# Tuning a minibinder against a bacterial anti-sigma factor

The site on this target posed a mixed chemical problem. Hydrophobic side chains from its helices and strands lay among charged ones, beside a stretch of backbone able to form hydrogen bonds. A binder had to cover the greasy surface without stranding polar groups away from water.

The target was an anti-sigma regulatory factor (Ser/Thr protein kinase) from Labedaea rhizosphaerae, possibly one domain of it: MRADFDLDAIADLKIAVDEACSMLIMQAAKGAVLRCTFGTDEDGIVVQSEVATDGNEPLDDTAFGWHVLSTLTDESSWTRSEAGVCLRLSLQRKVNNS

The starting design was a 92-residue minibinder: GLKFYIVVEKEDGEVIITLYDAESNRVIGEVVSDSPVDIEDLEDIAKDIEAEKRNSITRAVGVLYDLAIELLMRSKGPVRIRLDINLNEEEE

Folding the sequences together gives this model.
């Protein structure tokens, strides 16, 4: 697993996850559980972080936190529903250098 | 004093990492793998992170993010890691 990714990219992912979860905690409904799922798909690592929210306030996608996520990961996106907010982050596997 | 502590458990191939509030002994959060993971050094890594971040509950939650990624990196094949953080205490 480690050979598929640069160490710097993994370190950046750790920072991005921390920032994403901090942003969700600020939006969280009272008594919510923050849930993060870490896994792999055919392209690499996918992290989904989600939390129930009290209102329909959108995430501020121009905030500094979103700039951090987009800089540190290969993909970052979010969806909003009446149930809550879900952030998705991804990191692609290294290209085979043969 | 210690603000939190971490327990690493392995049961029949699953790894469970639990972060506790040291004063109340309530669960702050947990990380669970759904498949076998090599944890030979994971307890040592958790203890090192615990010692470095032990003065802040907010930074202690960051320990769980880091350990979840470490579990993922230690897998030999497909694995899913679930992390839950309790944002409000029940009964307190």
């Amino acid at each position: 697993m480690r050979a598929d990714f640069d160490l710097d990219a993994i370190a950046d992912l750790k920072i991005a996850v921390d920032e994403a979860c901090s942003m969700l905690i600020m939006q969280a409904a009272k008594g919510a559980v923050l849930r993060c799922t870490f896994g792999t798909d055919e392209d690499g690592i996918v992290v989904q972080s989600e939390v129930a929210t009290d209102g329909n306030e959108p995430l501020d996608d121009t905030a500094f936190g979103w700039h951090v996520l987009s800089t540190l990961t290969d993909e970052s996106s979010w969806t909003r529903s009446e149930a809550g907010v879900c952030l998705r982050l991804s990191l692609q596997r290294k290209v085979n250098n043969s | 004093g210690l603000k939190f502590y971490i327990v690493v458990e392995k049961e029949d191939g699953e790894v469970i990492i639990t972060l506790y509030d040291a004063e109340s002994n309530r669960v702050i959060g947990e990380v669970v793998s759904d498949s076998p993971v090599d944890i030979e050094d994971l307890e040592d890594i958790a203890k090192d992170i615990e010692a470095e971040k032990r003065n802040s509950i907010t930074r202690a939650v960051g320990v769980l993010y880091d350990l979840a990624i470490e579990l993922l990196m230690r897998s030999k094949g497909p694995v899913r890691i679930r992390l839950d953080i309790n944002l409000n205490e029940e009964e307190e």

Nothing was measured in a laboratory: every structure and every outcome was computed. Each mutant was made from the best design so far, called the reference, and compared with it. All replacements were in the binder.

## 1. A68→G

A68, in the binder's second helix, rested against target F38. With glycine there, predicted affinity was much lower. G68 held no steady contact, and binder I81 lost its backbone hydrogen bond to F38. The alanine methyl probably filled a small space against the ring, and glycine may also have loosened the helix.

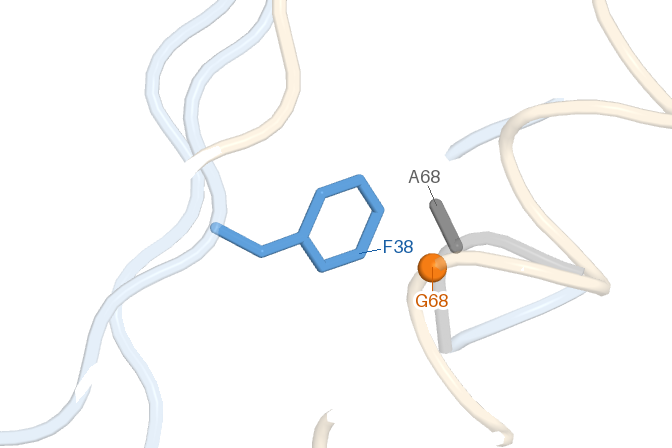
A68→G beside target F38, with the old side chain gray, the new one orange and target residues blue. These views use one predicted model apiece and draw its polar contacts as dashes; some don't hold up in repeat predictions, and the text doesn't count them.

## 2. Y65→N

Y65, on the same helix, covered target V17, D18 and C21. Predicted affinity was lower for the asparagine mutant. N65 touched target V17 and F38, while binder V61 took over contact with C21. A small polar amide was probably a poor cover for this largely nonpolar patch.

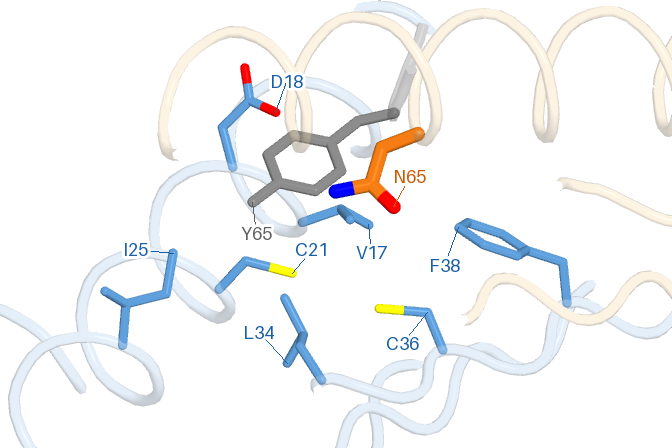
Y65→N among target residues including V17, D18, C21 and F38.

## 3. M73→Y and L83→E

Helical M73 lay against target R2, I10 and I45. L83, in the binder's fourth strand, formed a backbone hydrogen bond with target C36 and touched C36 and F38. The double replacement gave much lower predicted affinity, and the binder could not be placed reliably. A rigid ring may have crowded the methionine's space, or glutamate may have brought charge into a hydrophobic contact; the effects could not be separated.

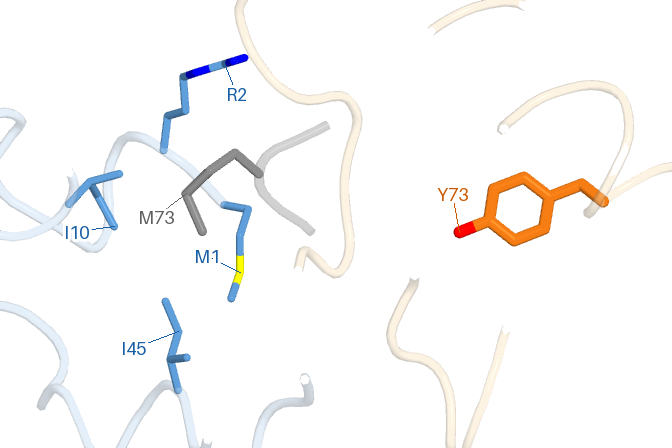
M73→Y near target M1, R2, I10 and I45, with the mutant laid onto the reference pose.

## 4. I85→E

I85, farther along the fourth strand, met target L34 through both a backbone hydrogen bond and side-chain packing. Predicted affinity fell sharply, and no trustworthy arrangement of the complex emerged. Glutamate could in principle make the same backbone bond, so the likely cost was burying a carboxylate against leucine.

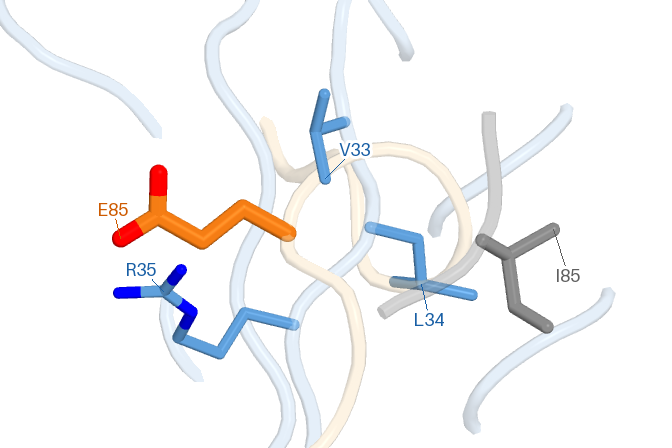
I85→E near target V33, L34 and R35, with the mutant laid onto the reference pose.

## 5. I69→Y and N88→H

I69 pressed from the helix onto target L13, K14 and F38, while loop residue N88 touched target G31. This mutant had far lower predicted affinity, with its position on the target uncertain. Tyrosine may have been too bulky for the enclosed site, although histidine could have contributed.

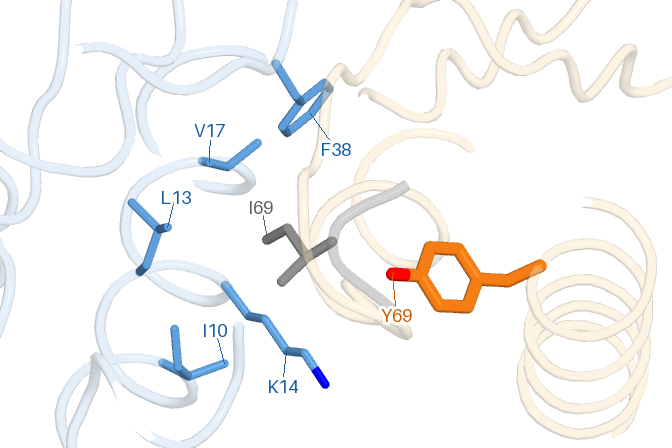
I69→Y near target L13, K14 and F38, with the mutant laid onto the reference pose.

## 6. L72→F

Helical L72 nestled among target F38, G39, T40 and I45. Phenylalanine lowered predicted affinity. The ring kept T40 and I45 and reached target R2, but left F38 and G39. Binder L83 also lost F38, and binder Y65 traded target C21 for K14. Both side chains were hydrophobic, so the difference probably lay in size and shape.

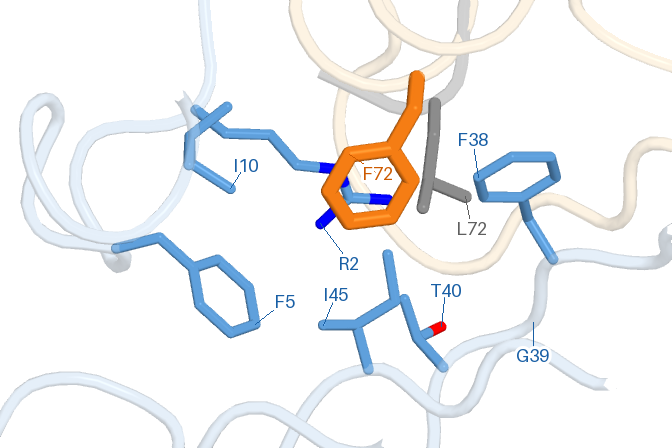
L72→F among target residues including R2, F38, T40 and I45.

## 7. D66→W and R74→D

These helix residues were peripheral: D66 grazed target K14, and R74 grazed target R2. Predicted affinity was far lower with both replaced. Yet W66 lay against K14 and D74 formed a salt bridge with R2, so the contacts did not explain the loss.

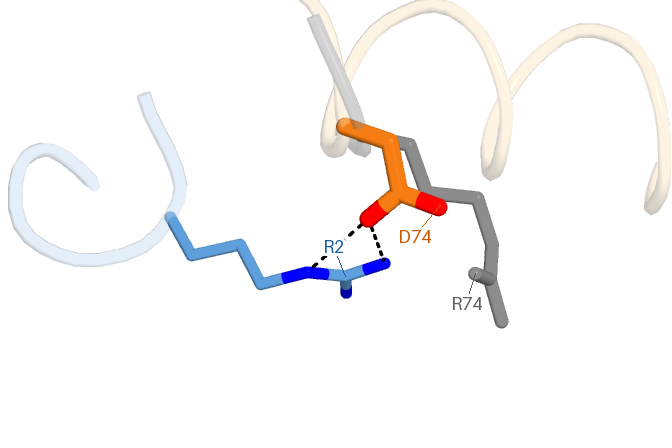
R74→D beside target R2.

## 8. I81→P

I81, in the fourth strand, touched target F38 and was hydrogen-bonded to its backbone. Proline brought a large drop in predicted affinity. P81 retained both kinds of contact, but the binder shifted on the target. Lacking an amide hydrogen and restricted by its ring, proline probably distorted the strand pairing.

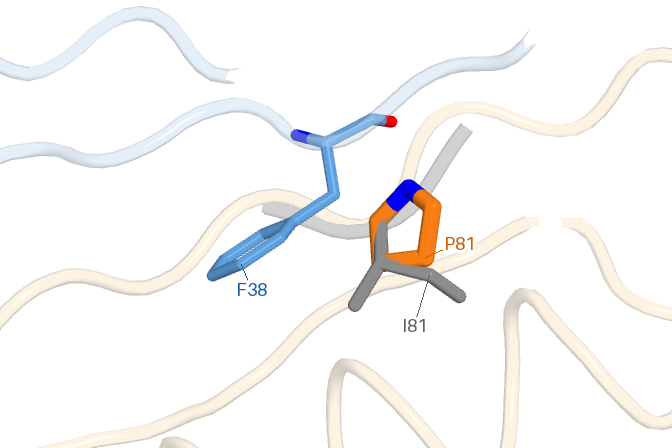
I81→P beside target F38.

## 9. Y65→T

The reference still had Y65 over target V17, D18 and C21. With threonine, predicted affinity came out lower. Like asparagine, T65 touched target V17 and F38, leaving C21 to binder V61. Again, a short polar side chain seemed to offer too little nonpolar surface.

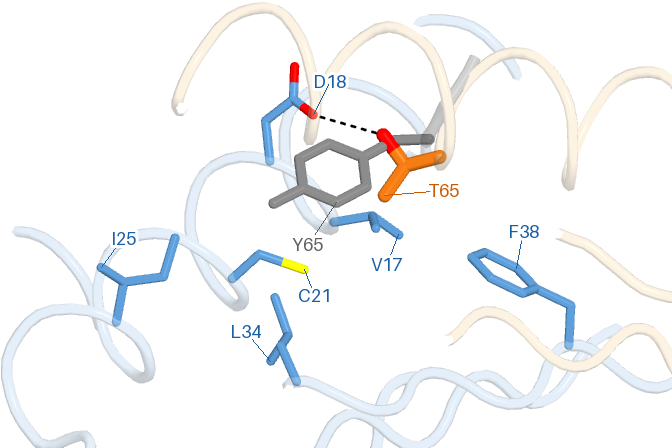
Y65→T among target residues including V17, D18, C21 and F38.

## 10. I57→G

I57 sat in a binder loop and had no lasting contact with the target. Predicted affinity was higher, and this mutant became the reference. G57 made no steady contact either. Glycine may have let the loop adopt a more comfortable backbone shape, but the contacts offered no explanation.

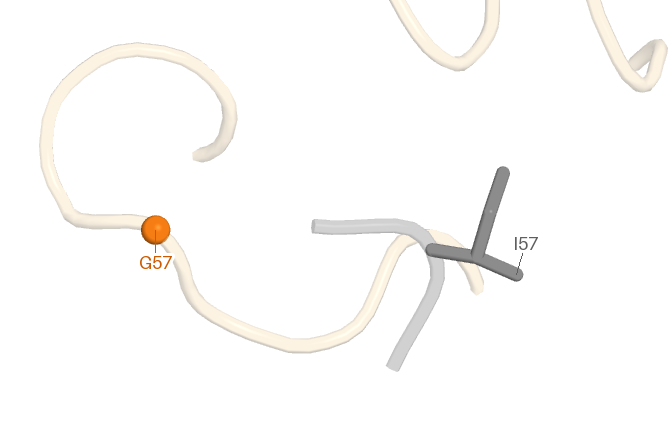
I57→G, with the old binder laid onto the new pose and no target residue near enough to draw.

## 11. V15→P and Y65→I

V15, in the binder's second strand, made no steady target contact, whereas Y65 covered target V17, D18 and C21. Together the replacements raised predicted affinity, and both joined G57 in the new reference. P15 stayed off the interface. I65 kept V17 and D18, and binder V61 covered C21, while binder I69 and M73 lost target L13 and F5, respectively. Isoleucine may have supplied the nonpolar surface that asparagine and threonine lacked, but neither replacement was tested alone.

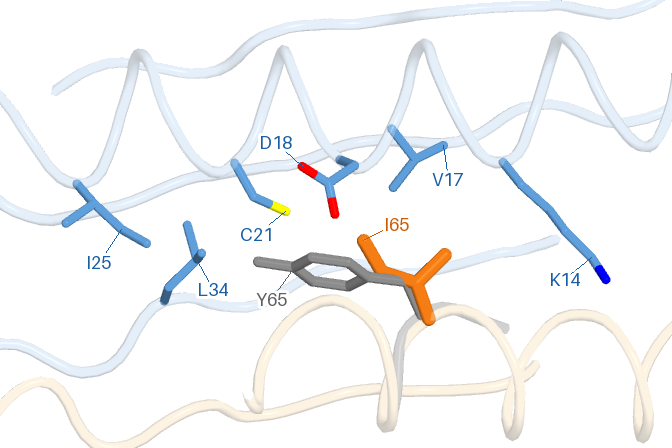
Y65→I among target residues including V17, D18 and C21.

## 12. R74→E and R80→T

Helical R74 only brushed target R2, and R80, in the fourth strand, brushed target F38 and G39. The pair gave lower predicted affinity. T80 lightly touched target T37 and F38, and salt bridges formed from E74 to target R2 and from binder E70 to target K14. These contacts did not account for the decline, though exposed salt bridges often contribute little because water competes for both charges.

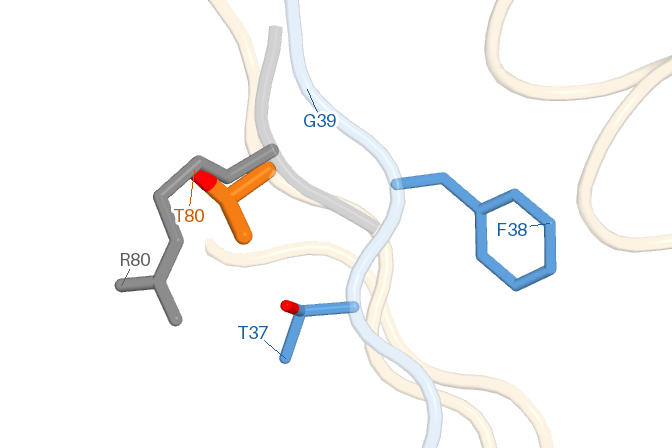
R80→T beside target T37, F38 and G39.

## 13. I85→V

I85 paired with the backbone of target L34 and leaned on its side chain. Predicted affinity was essentially unchanged, so the reference kept isoleucine. V85 preserved both interactions. Given the glutamate result, nonpolar character seemed to matter more here than one extra carbon.

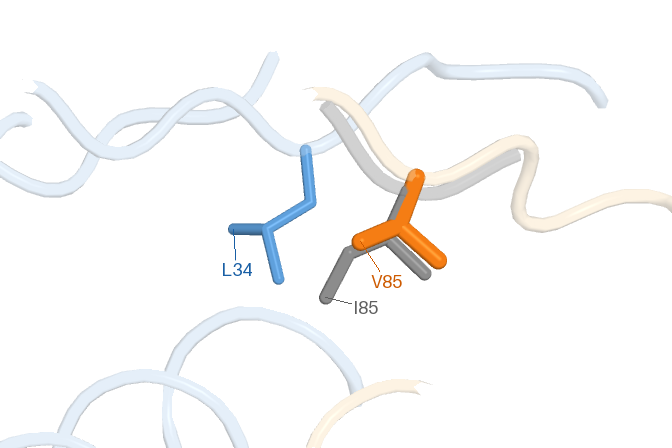
I85→V beside target L34.

## 14. I81→L

In this reference, I81 held target F38 through a backbone hydrogen bond. Its isomer leucine gave lower predicted affinity. L81 made the same bond, leaving no contact change to explain the result. Beta-branched isoleucine generally suits strands better than leucine or proline, which would fit both replacements here.

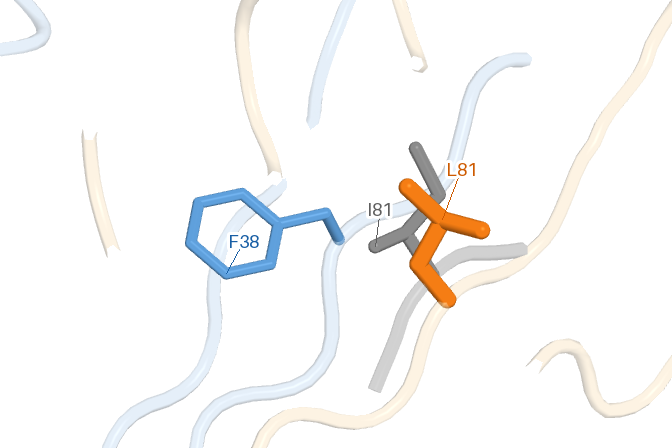
I81→L beside target F38.

## 15. A68→M

A68 still set its methyl against target F38. Predicted affinity was much lower with methionine. M68 touched F38 too, but neighboring contacts rearranged: binder L72 lost target I45, and binder I65 moved from target D18 to C21. The longer side chain probably pushed the helix out of place. Together with glycine, it suggested a space sized for alanine.

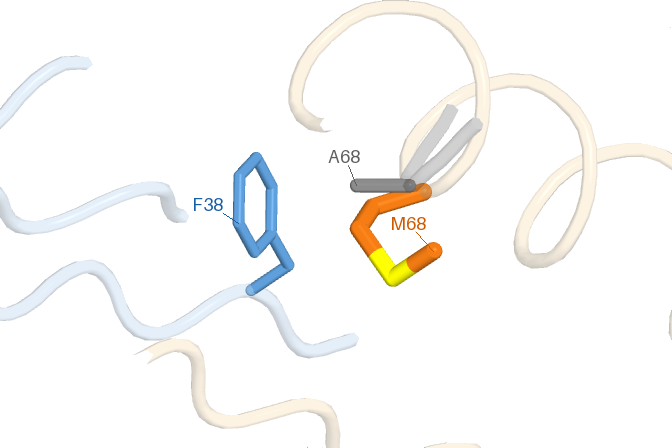
A68→M beside target F38.

## 16. L83→I

L83 was hydrogen-bonded to the backbone of target C36 and lay against C36 and F38. Isoleucine left predicted affinity about level, and the reference stood. I83 reproduced these contacts, suggesting room for either branching pattern.

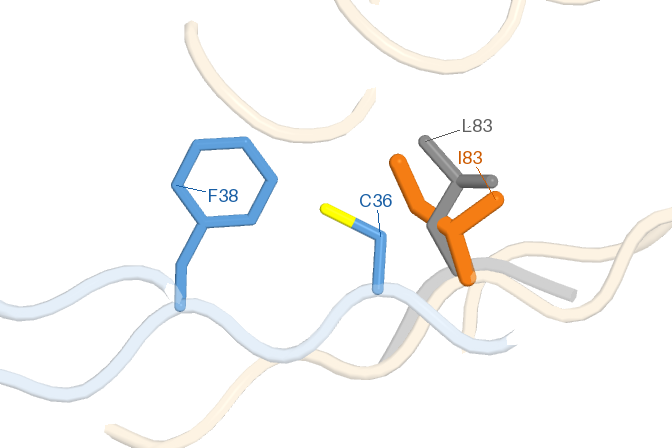
L83→I beside target C36 and F38.

## What this target wanted from a binder

The best design overall was mutant 11, carrying V15→P, I57→G and Y65→I. Its interface was modelled with confidence, and its predicted affinity was much higher than that of the starting design.

Its sequence was: GLKFYIVVEKEDGEPIITLYDAESNRVIGEVVSDSPVDIEDLEDIAKDIEAEKRNSGTRAVGVLIDLAIELLMRSKGPVRIRLDINLNEEEE

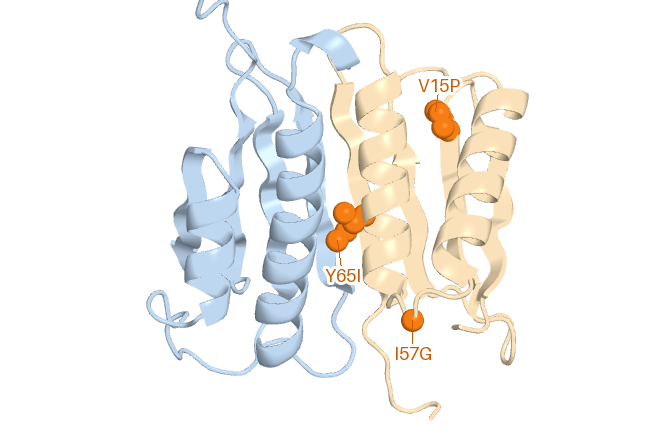
The final complex, with the target pale blue, the binder pale orange and the side chains that differ from the start as orange spheres.

The predictions favored a binder strand and helix working together. Binder V79, I81, L83 and I85 formed backbone hydrogen bonds with target T40, F38, C36 and L34, respectively, and binder L87 extended the pairing to target A32. Position 81 did best with isoleucine, 83 accepted leucine or isoleucine, and 85 accepted isoleucine or valine.

On the helix, the predictions favored closely fitted nonpolar side chains: alanine at 68 and leucine at 72, which joined I69 around target F38. Binder M73 covered target M1, R2 and I10, and binder V61 and I65 covered target V17, D18 and C21. Salt bridges from binder R59 to target D18 and binder D84 to target R35 were present but untested. Away from the interface, glycine at 57 was favored, as was proline at 15 in combination with I65.

The predictions argued against small polar residues at 65, charge at 85, proline or leucine at 81, glycine at 68, and extra bulk at 68 or 72. Tyrosine at 69 or 73, glutamate at 83 and acidic residues at 74 appeared only in double mutants with lower predicted affinity, so their individual effects remained uncertain.